Variants of a helical minibinder against lumazine synthase

The target is bacterial 6,7-dimethyl-8-ribityllumazine synthase, an enzyme of riboflavin biosynthesis.

Target sequence: MTVFEGNFTEDISSLRFAIVIGRFNDLVTDKLLSGCQDCLKRHGVDVNPDGTQVDYIWVPGSFEVPMVARQVALSHRYDAVICLGAIIRGQTPHFDYVAAEAAKGIAAAAFQTGVPVVFGILTTDTLQQALERAGIKSNLGWNYGLSALEMASLMRQLRPRNEDKPLELLENNPQQALMEG

The starting design is a 67-residue minibinder: SPRIARLRRQLEELGEEVKGNADLSEDVQALLALLAEAAQTGDEDDFRYIKEFYQAFKAKMRRLANQ

The two are predicted to dock like this:
Amino acid sequence: MTVFEGNFTEDISSLRFAIVIGRFNDLVTDKLLSGCQDCLKRHGVDVNPDGTQVDYIWVPGSFEVPMVARQVALSHRYDAVICLGAIIRGQTPHFDYVAAEAAKGIAAAAFQTGVPVVFGILTTDTLQQALERAGIKSNLGWNYGLSALEMASLMRQLRPRNEDKPLELLENNPQQALMEG
Amino acid sequence: SPRIARLRRQLEELGEEVKGNADLSEDVQALLALLAEAAQTGDEDDFRYIKEFYQAFKAKMRRLANQ
Repeated sequence: MTVFEGNFTEDISSLRFAIVIGRFNDLVTDKLLSGCQDCLKRHGVDVNPDGTQVDYIWVPGSFEVPMVARQVALSHRYDAVICLGAIIRGQTPHFDYVAAEAAKGIAAAAFQTGVPVVFGILTTDTLQQALERAGIKSNLGWNYGLSALEMASLMRQLRPRNEDKPLELLENNPQQALMEG
Repeated sequence: SPRIARLRRQLEELGEEVKGNADLSEDVQALLALLAEAAQTGDEDDFRYIKEFYQAFKAKMRRLANQ
């Protein structure tokens, strides 16, 4: 194959996601979460907290998100990690530092682990602007969910085949699998 | 618009109720600013989404009152 791209296949039920959510500015982050859950659910993911496909990890704020995202990505239990949060310039004199550290930490987690880590942390000048992006014009949480699905699918296609081959009894030859059982 | 005037009054009342809490007051002020903009544009979709945030804010208040 010469073109690789994510898709939404019948393998959806086998996908595992972690969502790391900052509680600070929770009017924004709860809405981002709802949009993200809507996207995942409409694509066939069981978003029920009691289910097995999505783990929800709440942290105090966006500053704590990268370290937790890195920890969950390092577990290799997930096909993608979704980071949700809001950093508002008017709420902190350290805005540029917090936003830069969040972006760097999330990018590093993805690079170091090979697990998609979606950067769904809003960085705006005002709380009003964050609310606008979390529901008024569109809900960016939906876009972050879609990115997680696409990247999870893409990275499975790029994964070395021999790492999973012993566990898959010959999808190309199911008759052989039956004979070996 | 009667709907916008009603929601504005509701938000102003909540603002007085939560004025001792800086985080909740900031939430209310942001929602009032959004509503003022929606009133100028007349955008029905914006009003619907602002009303959803209003309901989420009331749920947040109930959650905090039970803690």

Every structure and every change in binding described here is computed, not measured.

The binder meets the target with its second and third helices. On helix 2, D27 and L31 touch target L27, E26 and A30 touch target L127, and L34 lies against target Q128, L131, E132 and I136. On helix 3, D46 and Y49 rest on the target loop around I136, while F53 spans target L27, K31, L131, G135 and I136. Salt bridges flank this largely nonpolar patch, joining binder E52 to target K31 and binder K60 and R63 to target D26.

All mutations are in the binder. Each mutant is compared with the reference, the best design up to that point.

Mutant 1. Y49E is predicted to bind much more tightly than the starting design. The tyrosine rests against target G135 and I136, and the glutamate keeps those contacts while adding a salt bridge to target K31. The gain probably comes from meeting the lysine's positive charge without giving up the loop. This mutant becomes the reference.

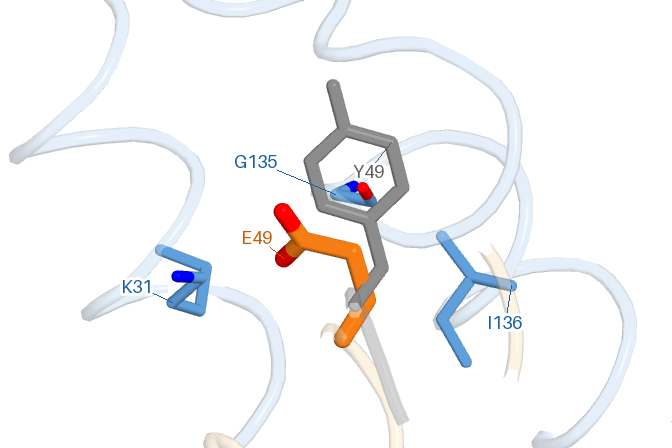
Y49E beside target K31, G135 and I136, with the old side chain in gray, the new one in orange and target residues in blue. Each close-up shows one of several predicted models, with close polar atoms joined by dashes; a bond that most other predictions lack is treated as absent in the text.

Mutant 2. E49R comes out far behind in the prediction. The mutant cannot be placed reliably on the target, so its contacts are unknown. A plausible cause is charge reversal, since arginine removes an acidic partner of target K31 and would bring a positive charge near it. The reference keeps E49.

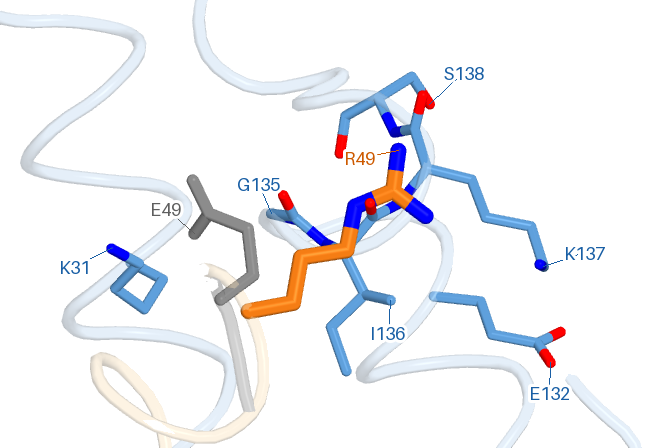
E49R laid onto the reference's pose, with target K31, E132 and G135 through S138.

Mutant 3. D27F is predicted to be helpful. The aspartate touches only target L27, whereas the phenyl ring reaches target L27, L127 and L131. These leucines likely favor a nonpolar side chain over a carboxylate, which is costly to strip of water. Elsewhere, binder I50 gains contact with target I136, and binder F57 and K60 with target L27. Binder F53 loses that leucine, and the salt bridges from binder D46 to target K137 and from binder R63 to target D26 open. F27 is carried forward.

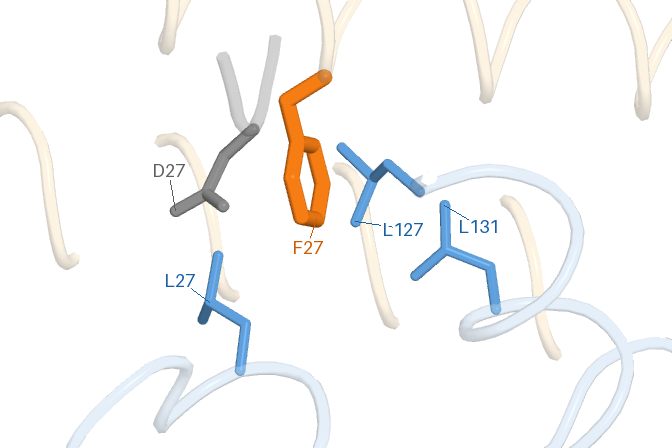
D27F with target L27, L127 and L131.

Mutant 4. With A30L, the design is predicted to bind more weakly. The alanine sits against target L127 and Q128, and leucine extends to L131 as well. Binder D46 and R63 regain their salt bridges, but binder L34, a helical turn away, loses target Q128, L131 and E132. The larger side chain seems to win its contact at its neighbor's expense. A30 stays.

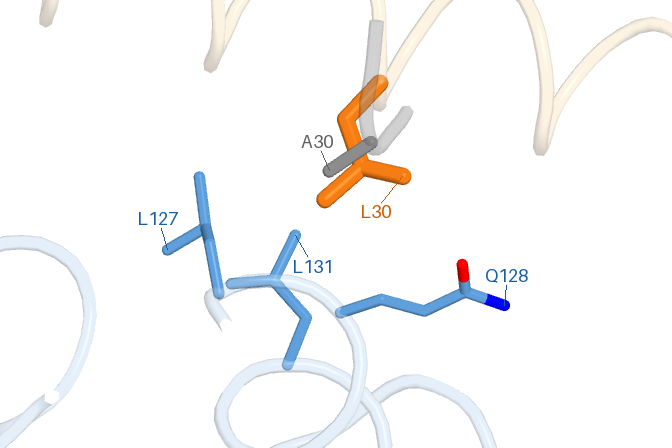
A30L with target L127, Q128 and L131.

Mutant 5. A30V is predicted to be harmless, though no improvement. Like leucine, valine adds contact with target L131, but this time binder L34 keeps its partners. Binder L31 also reaches target L131, while binder E37 loses its hydrogen bond to target Q128. The position appears to have room for a small branched side chain without rewarding it. The reference is unchanged.

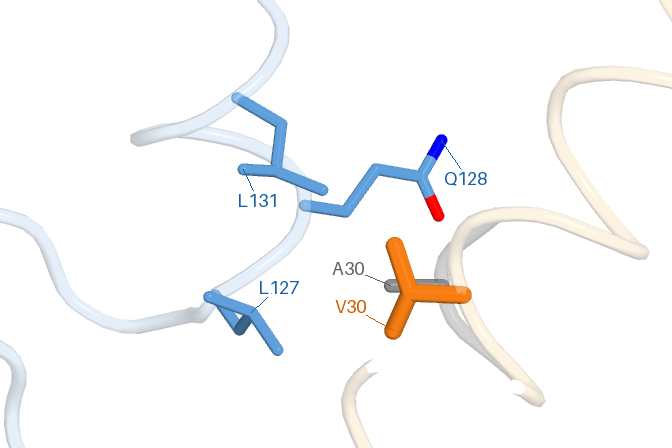
A30V with target L127, Q128 and L131.

Mutant 6. F27V and K60Y together are predicted to be very harmful. Valine still touches target L27 and L127 but falls short of L131. Tyrosine makes no lasting contact, whereas the lysine pairs with target D26 and leans on target L27. Binder F53 regains target L27, evidently too little to compensate. Both the reduced nonpolar coverage and the missing salt bridge could matter, and their shares cannot be separated. Neither mutation is kept.

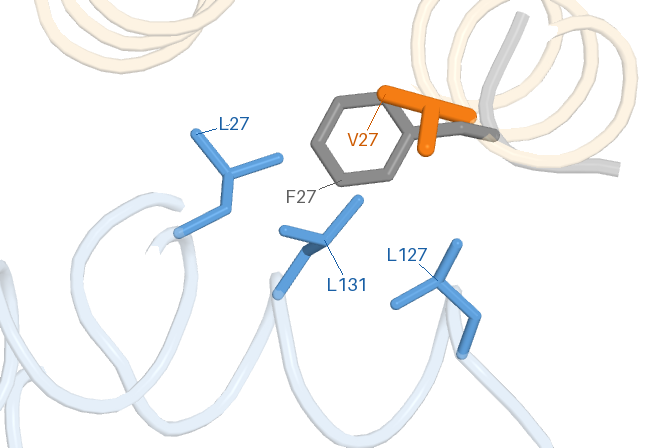
F27V with target L27, L127 and L131.

Mutant 7. F53R is predicted to bind far more weakly. The phenylalanine lies among target K31, L131 and I136. Arginine retains contact with target K31 and I136 and forms a hydrogen bond to the backbone of target A134, but it loses L131 and puts its positive charge close to that of K31. Repulsion and poorer nonpolar packing probably outweigh the new bond. F53 remains.

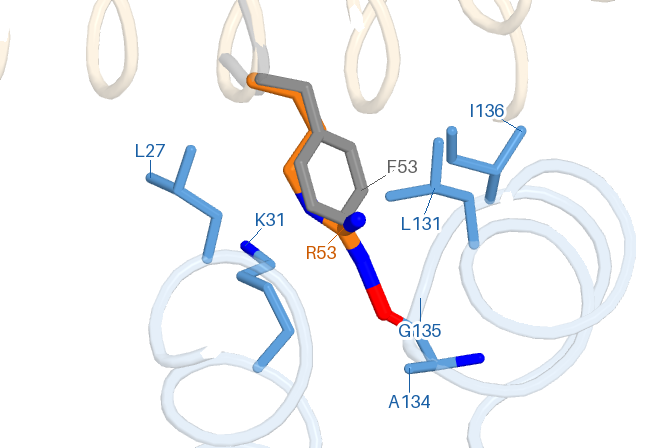
F53R among target L27, K31, L131, A134, G135 and I136.

Mutant 8. The pair D45H and F57A comes out ahead in the prediction. The aspartate has no persistent partner on the target, but histidine forms a hydrogen bond to the backbone of target G135. Alanine at 57 gives up most of the phenylalanine's contact with target L27, and target K137 switches its salt bridge from binder E37 to binder D46. The new bond to the loop may contribute, and the ring at 57 appears dispensable, although neither mutation is tested alone. Both enter the reference.

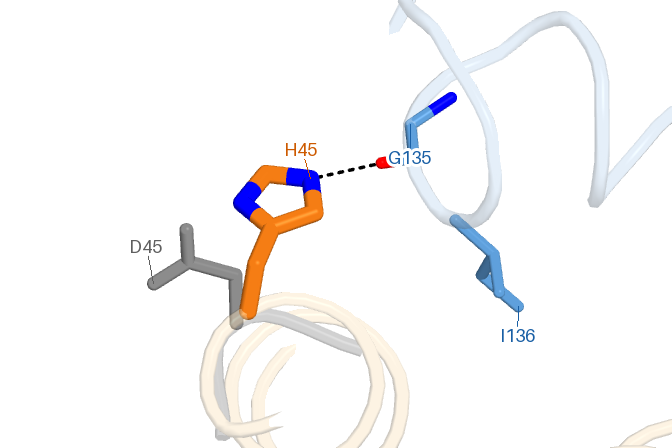
D45H beside target G135 and I136.

Mutant 9. Combining E26G, F27N and E49W is predicted to be harmful. Glycine keeps little of the glutamate's contact with target L127. Asparagine loses target L131 and sets a polar amide against target L27 and L127. Tryptophan still covers target G135 and I136, but cannot form the salt bridge to target K31. It bonds to the G135 backbone, while binder H45 shifts to the backbone of target I136. In addition, binder D23 comes near the like-charged target D26, and binder K60 leaves target L27. Poorer packing and poorer charge pairing may both contribute, and the mutant is set aside.

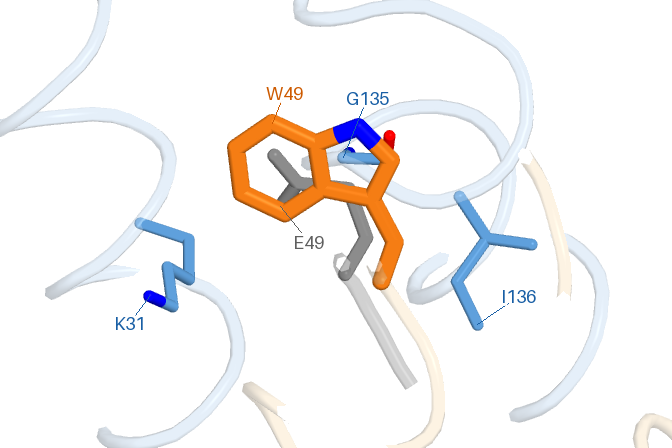
E49W with target K31, G135 and I136.

Mutant 10. I50K with F53Y comes out about level in the prediction. Lysine touches target I136 as isoleucine does, presumably through its hydrocarbon stem. Tyrosine preserves the ring's contacts with target K31, L131 and I136 and adds a hydrogen bond to the backbone of target A134. Against this, binder H45 loses its bond to target G135, and binder D46 and E49 lose their salt bridges to target K137 and K31. Gains and losses appear to cancel, so the reference retains I50 and F53.

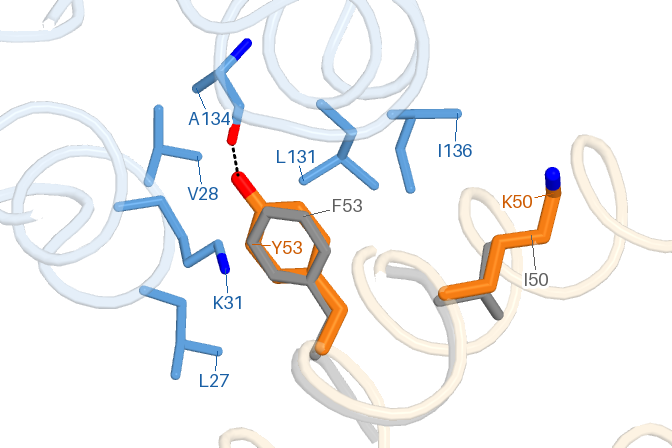
F53Y and I50K with target L27, V28, K31, L131, A134 and I136.

Mutant 11. The mutant carrying L24M and E49M is predicted to bind about as tightly as the reference. Binder M24 settles against target L27, which the leucine only grazes. Binder M49 keeps target G135 and I136 but forfeits the salt bridge to target K31, and binder D46 gains packing against target K137. Either the added packing offsets the lost charge pair, or a flexible side chain on the loop supplies much of what position 49 needs. Neither mutation is adopted.

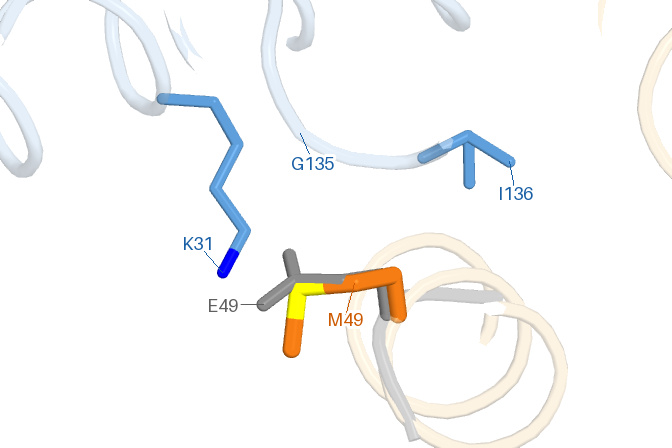
E49M with target K31, G135 and I136.

Mutant 12. F27Y, A30I and F53H together come out far behind in the prediction. Tyrosine touches the same target leucines as F27, though it brings a hydroxyl to a nonpolar site. Isoleucine adds target Q128 and L131 to the alanine's contact with L127. Histidine keeps target K31 and I136 but loses L131, and binder E37 trades a hydrogen bond to target Q128 for a salt bridge to target K137. The loss of L131 by a more polar residue at 53 echoes F53R and is a reasonable suspect, but the other mutations may share the blame. The reference stands.

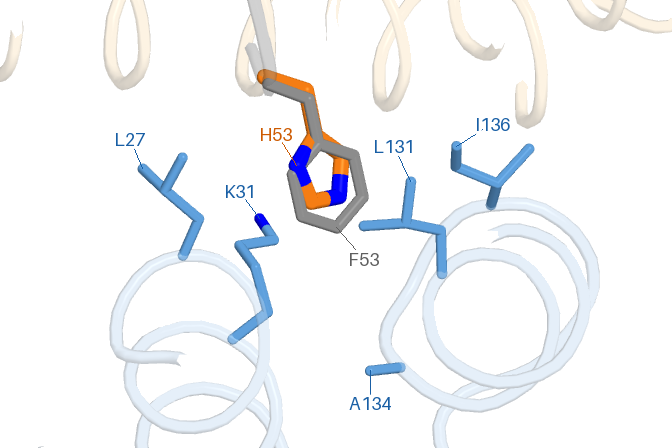
F53H among target L27, K31, L131, A134 and I136.

Mutant 13. With E26D, F27M and D46A, the design is predicted to bind more tightly. Methionine spans target L27, L127 and L131, just as phenylalanine does. The shorter binder D26 only brushes target L127, and binder A46 gives up both the salt bridge to target K137 and most of the contact with target I136. The contacts therefore do not explain the gain. A flexible methionine might fit the leucines more comfortably, but its effect is not isolated. All three mutations are carried forward.

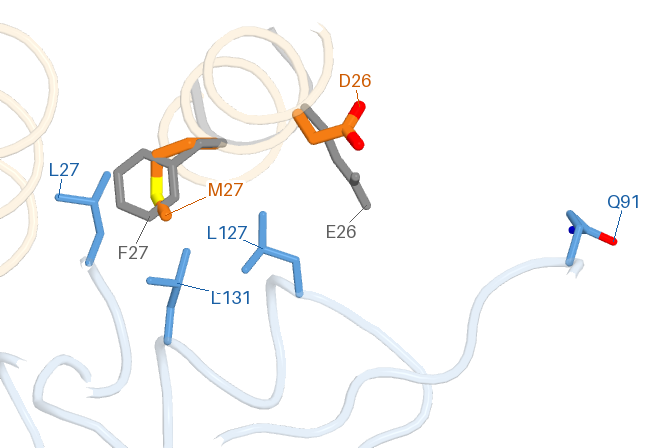
F27M and E26D with target L27, Q91, L127 and L131.

Mutant 14. A46L comes out behind in the prediction. Leucine lies against target I136, which alanine hardly reaches, but binder I50 loses its own contact with that residue. As with A30L, a larger side chain seems to displace a neighbor one helical turn away. A46 is retained.

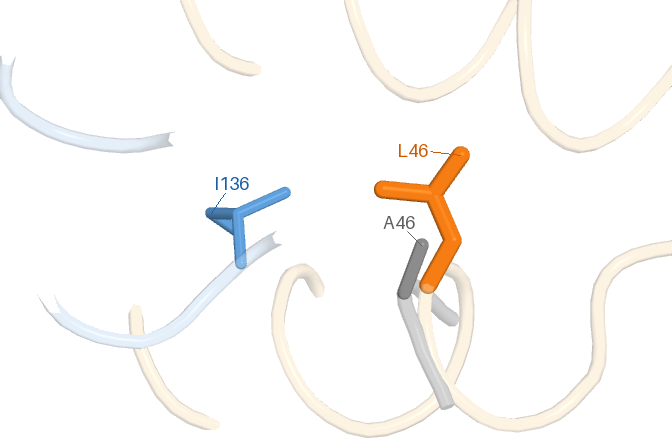
A46L beside target I136.

Mutant 15. The combination of A30M, F53M and K60F is predicted to bind much more weakly. No dependable bound arrangement emerges, so only the old contacts offer clues. Binder A30 sits against target L127 and Q128, where methionine may be too bulky. The ring of binder F53 is removed from target K31, L131 and I136, and phenylalanine at 60 cannot replace the salt bridge to target D26. Any of these could contribute, and none of the mutations is kept.

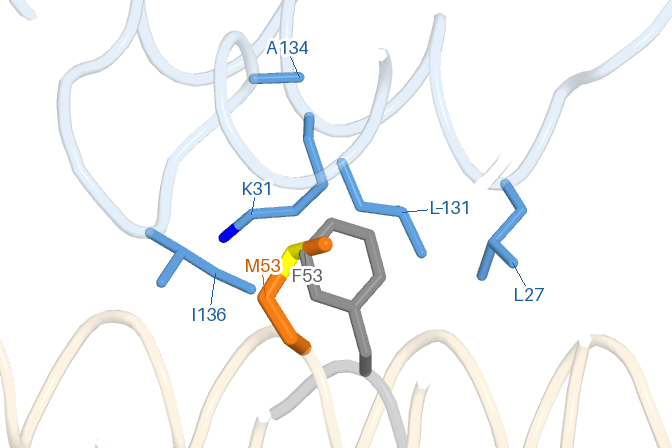
F53M with target L27, K31, L131, A134 and I136.

The best design overall is mutant 13: SPRIARLRRQLEELGEEVKGNADLSDMVQALLALLAEAAQTGDEHAFREIKEFYQAAKAKMRRLANQ

It differs from the start by E26D, D27M, D45H, D46A, Y49E and F57A. Its interface is modelled with confidence, and it is predicted to bind far more tightly than the starting design.

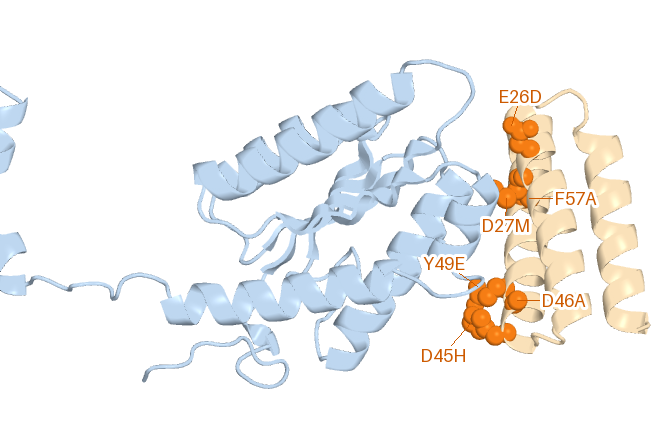
The final complex, with the target in pale blue, the binder in pale orange and the side chains that differ from the start as orange spheres.

Against this target, the predictions favor nonpolar coverage of target L27, L127, L131 and I136. Binder position 27 does best with methionine or phenylalanine, long enough to span the leucines. Position 53 favors an aromatic ring that reaches target L131: phenylalanine, with tyrosine tolerated in the one combination tried. Binder L34 and I50 complete the patch, and their neighbors are best left small, with alanine or valine at 30 and alanine at 46.

Around this patch, the predictions favor complementary polar groups: binder E49 and E52 facing target K31, binder K60 facing target D26, and possibly binder H45 bonding to the backbone of target G135. Methionine at 49 is also tolerated alongside L24M. The predictions disfavor arginine near target K31, short or polar replacements at 27 and 53 that lose target L131, and leucine at 30 or 46, where a new contact comes with the loss of a neighbor's.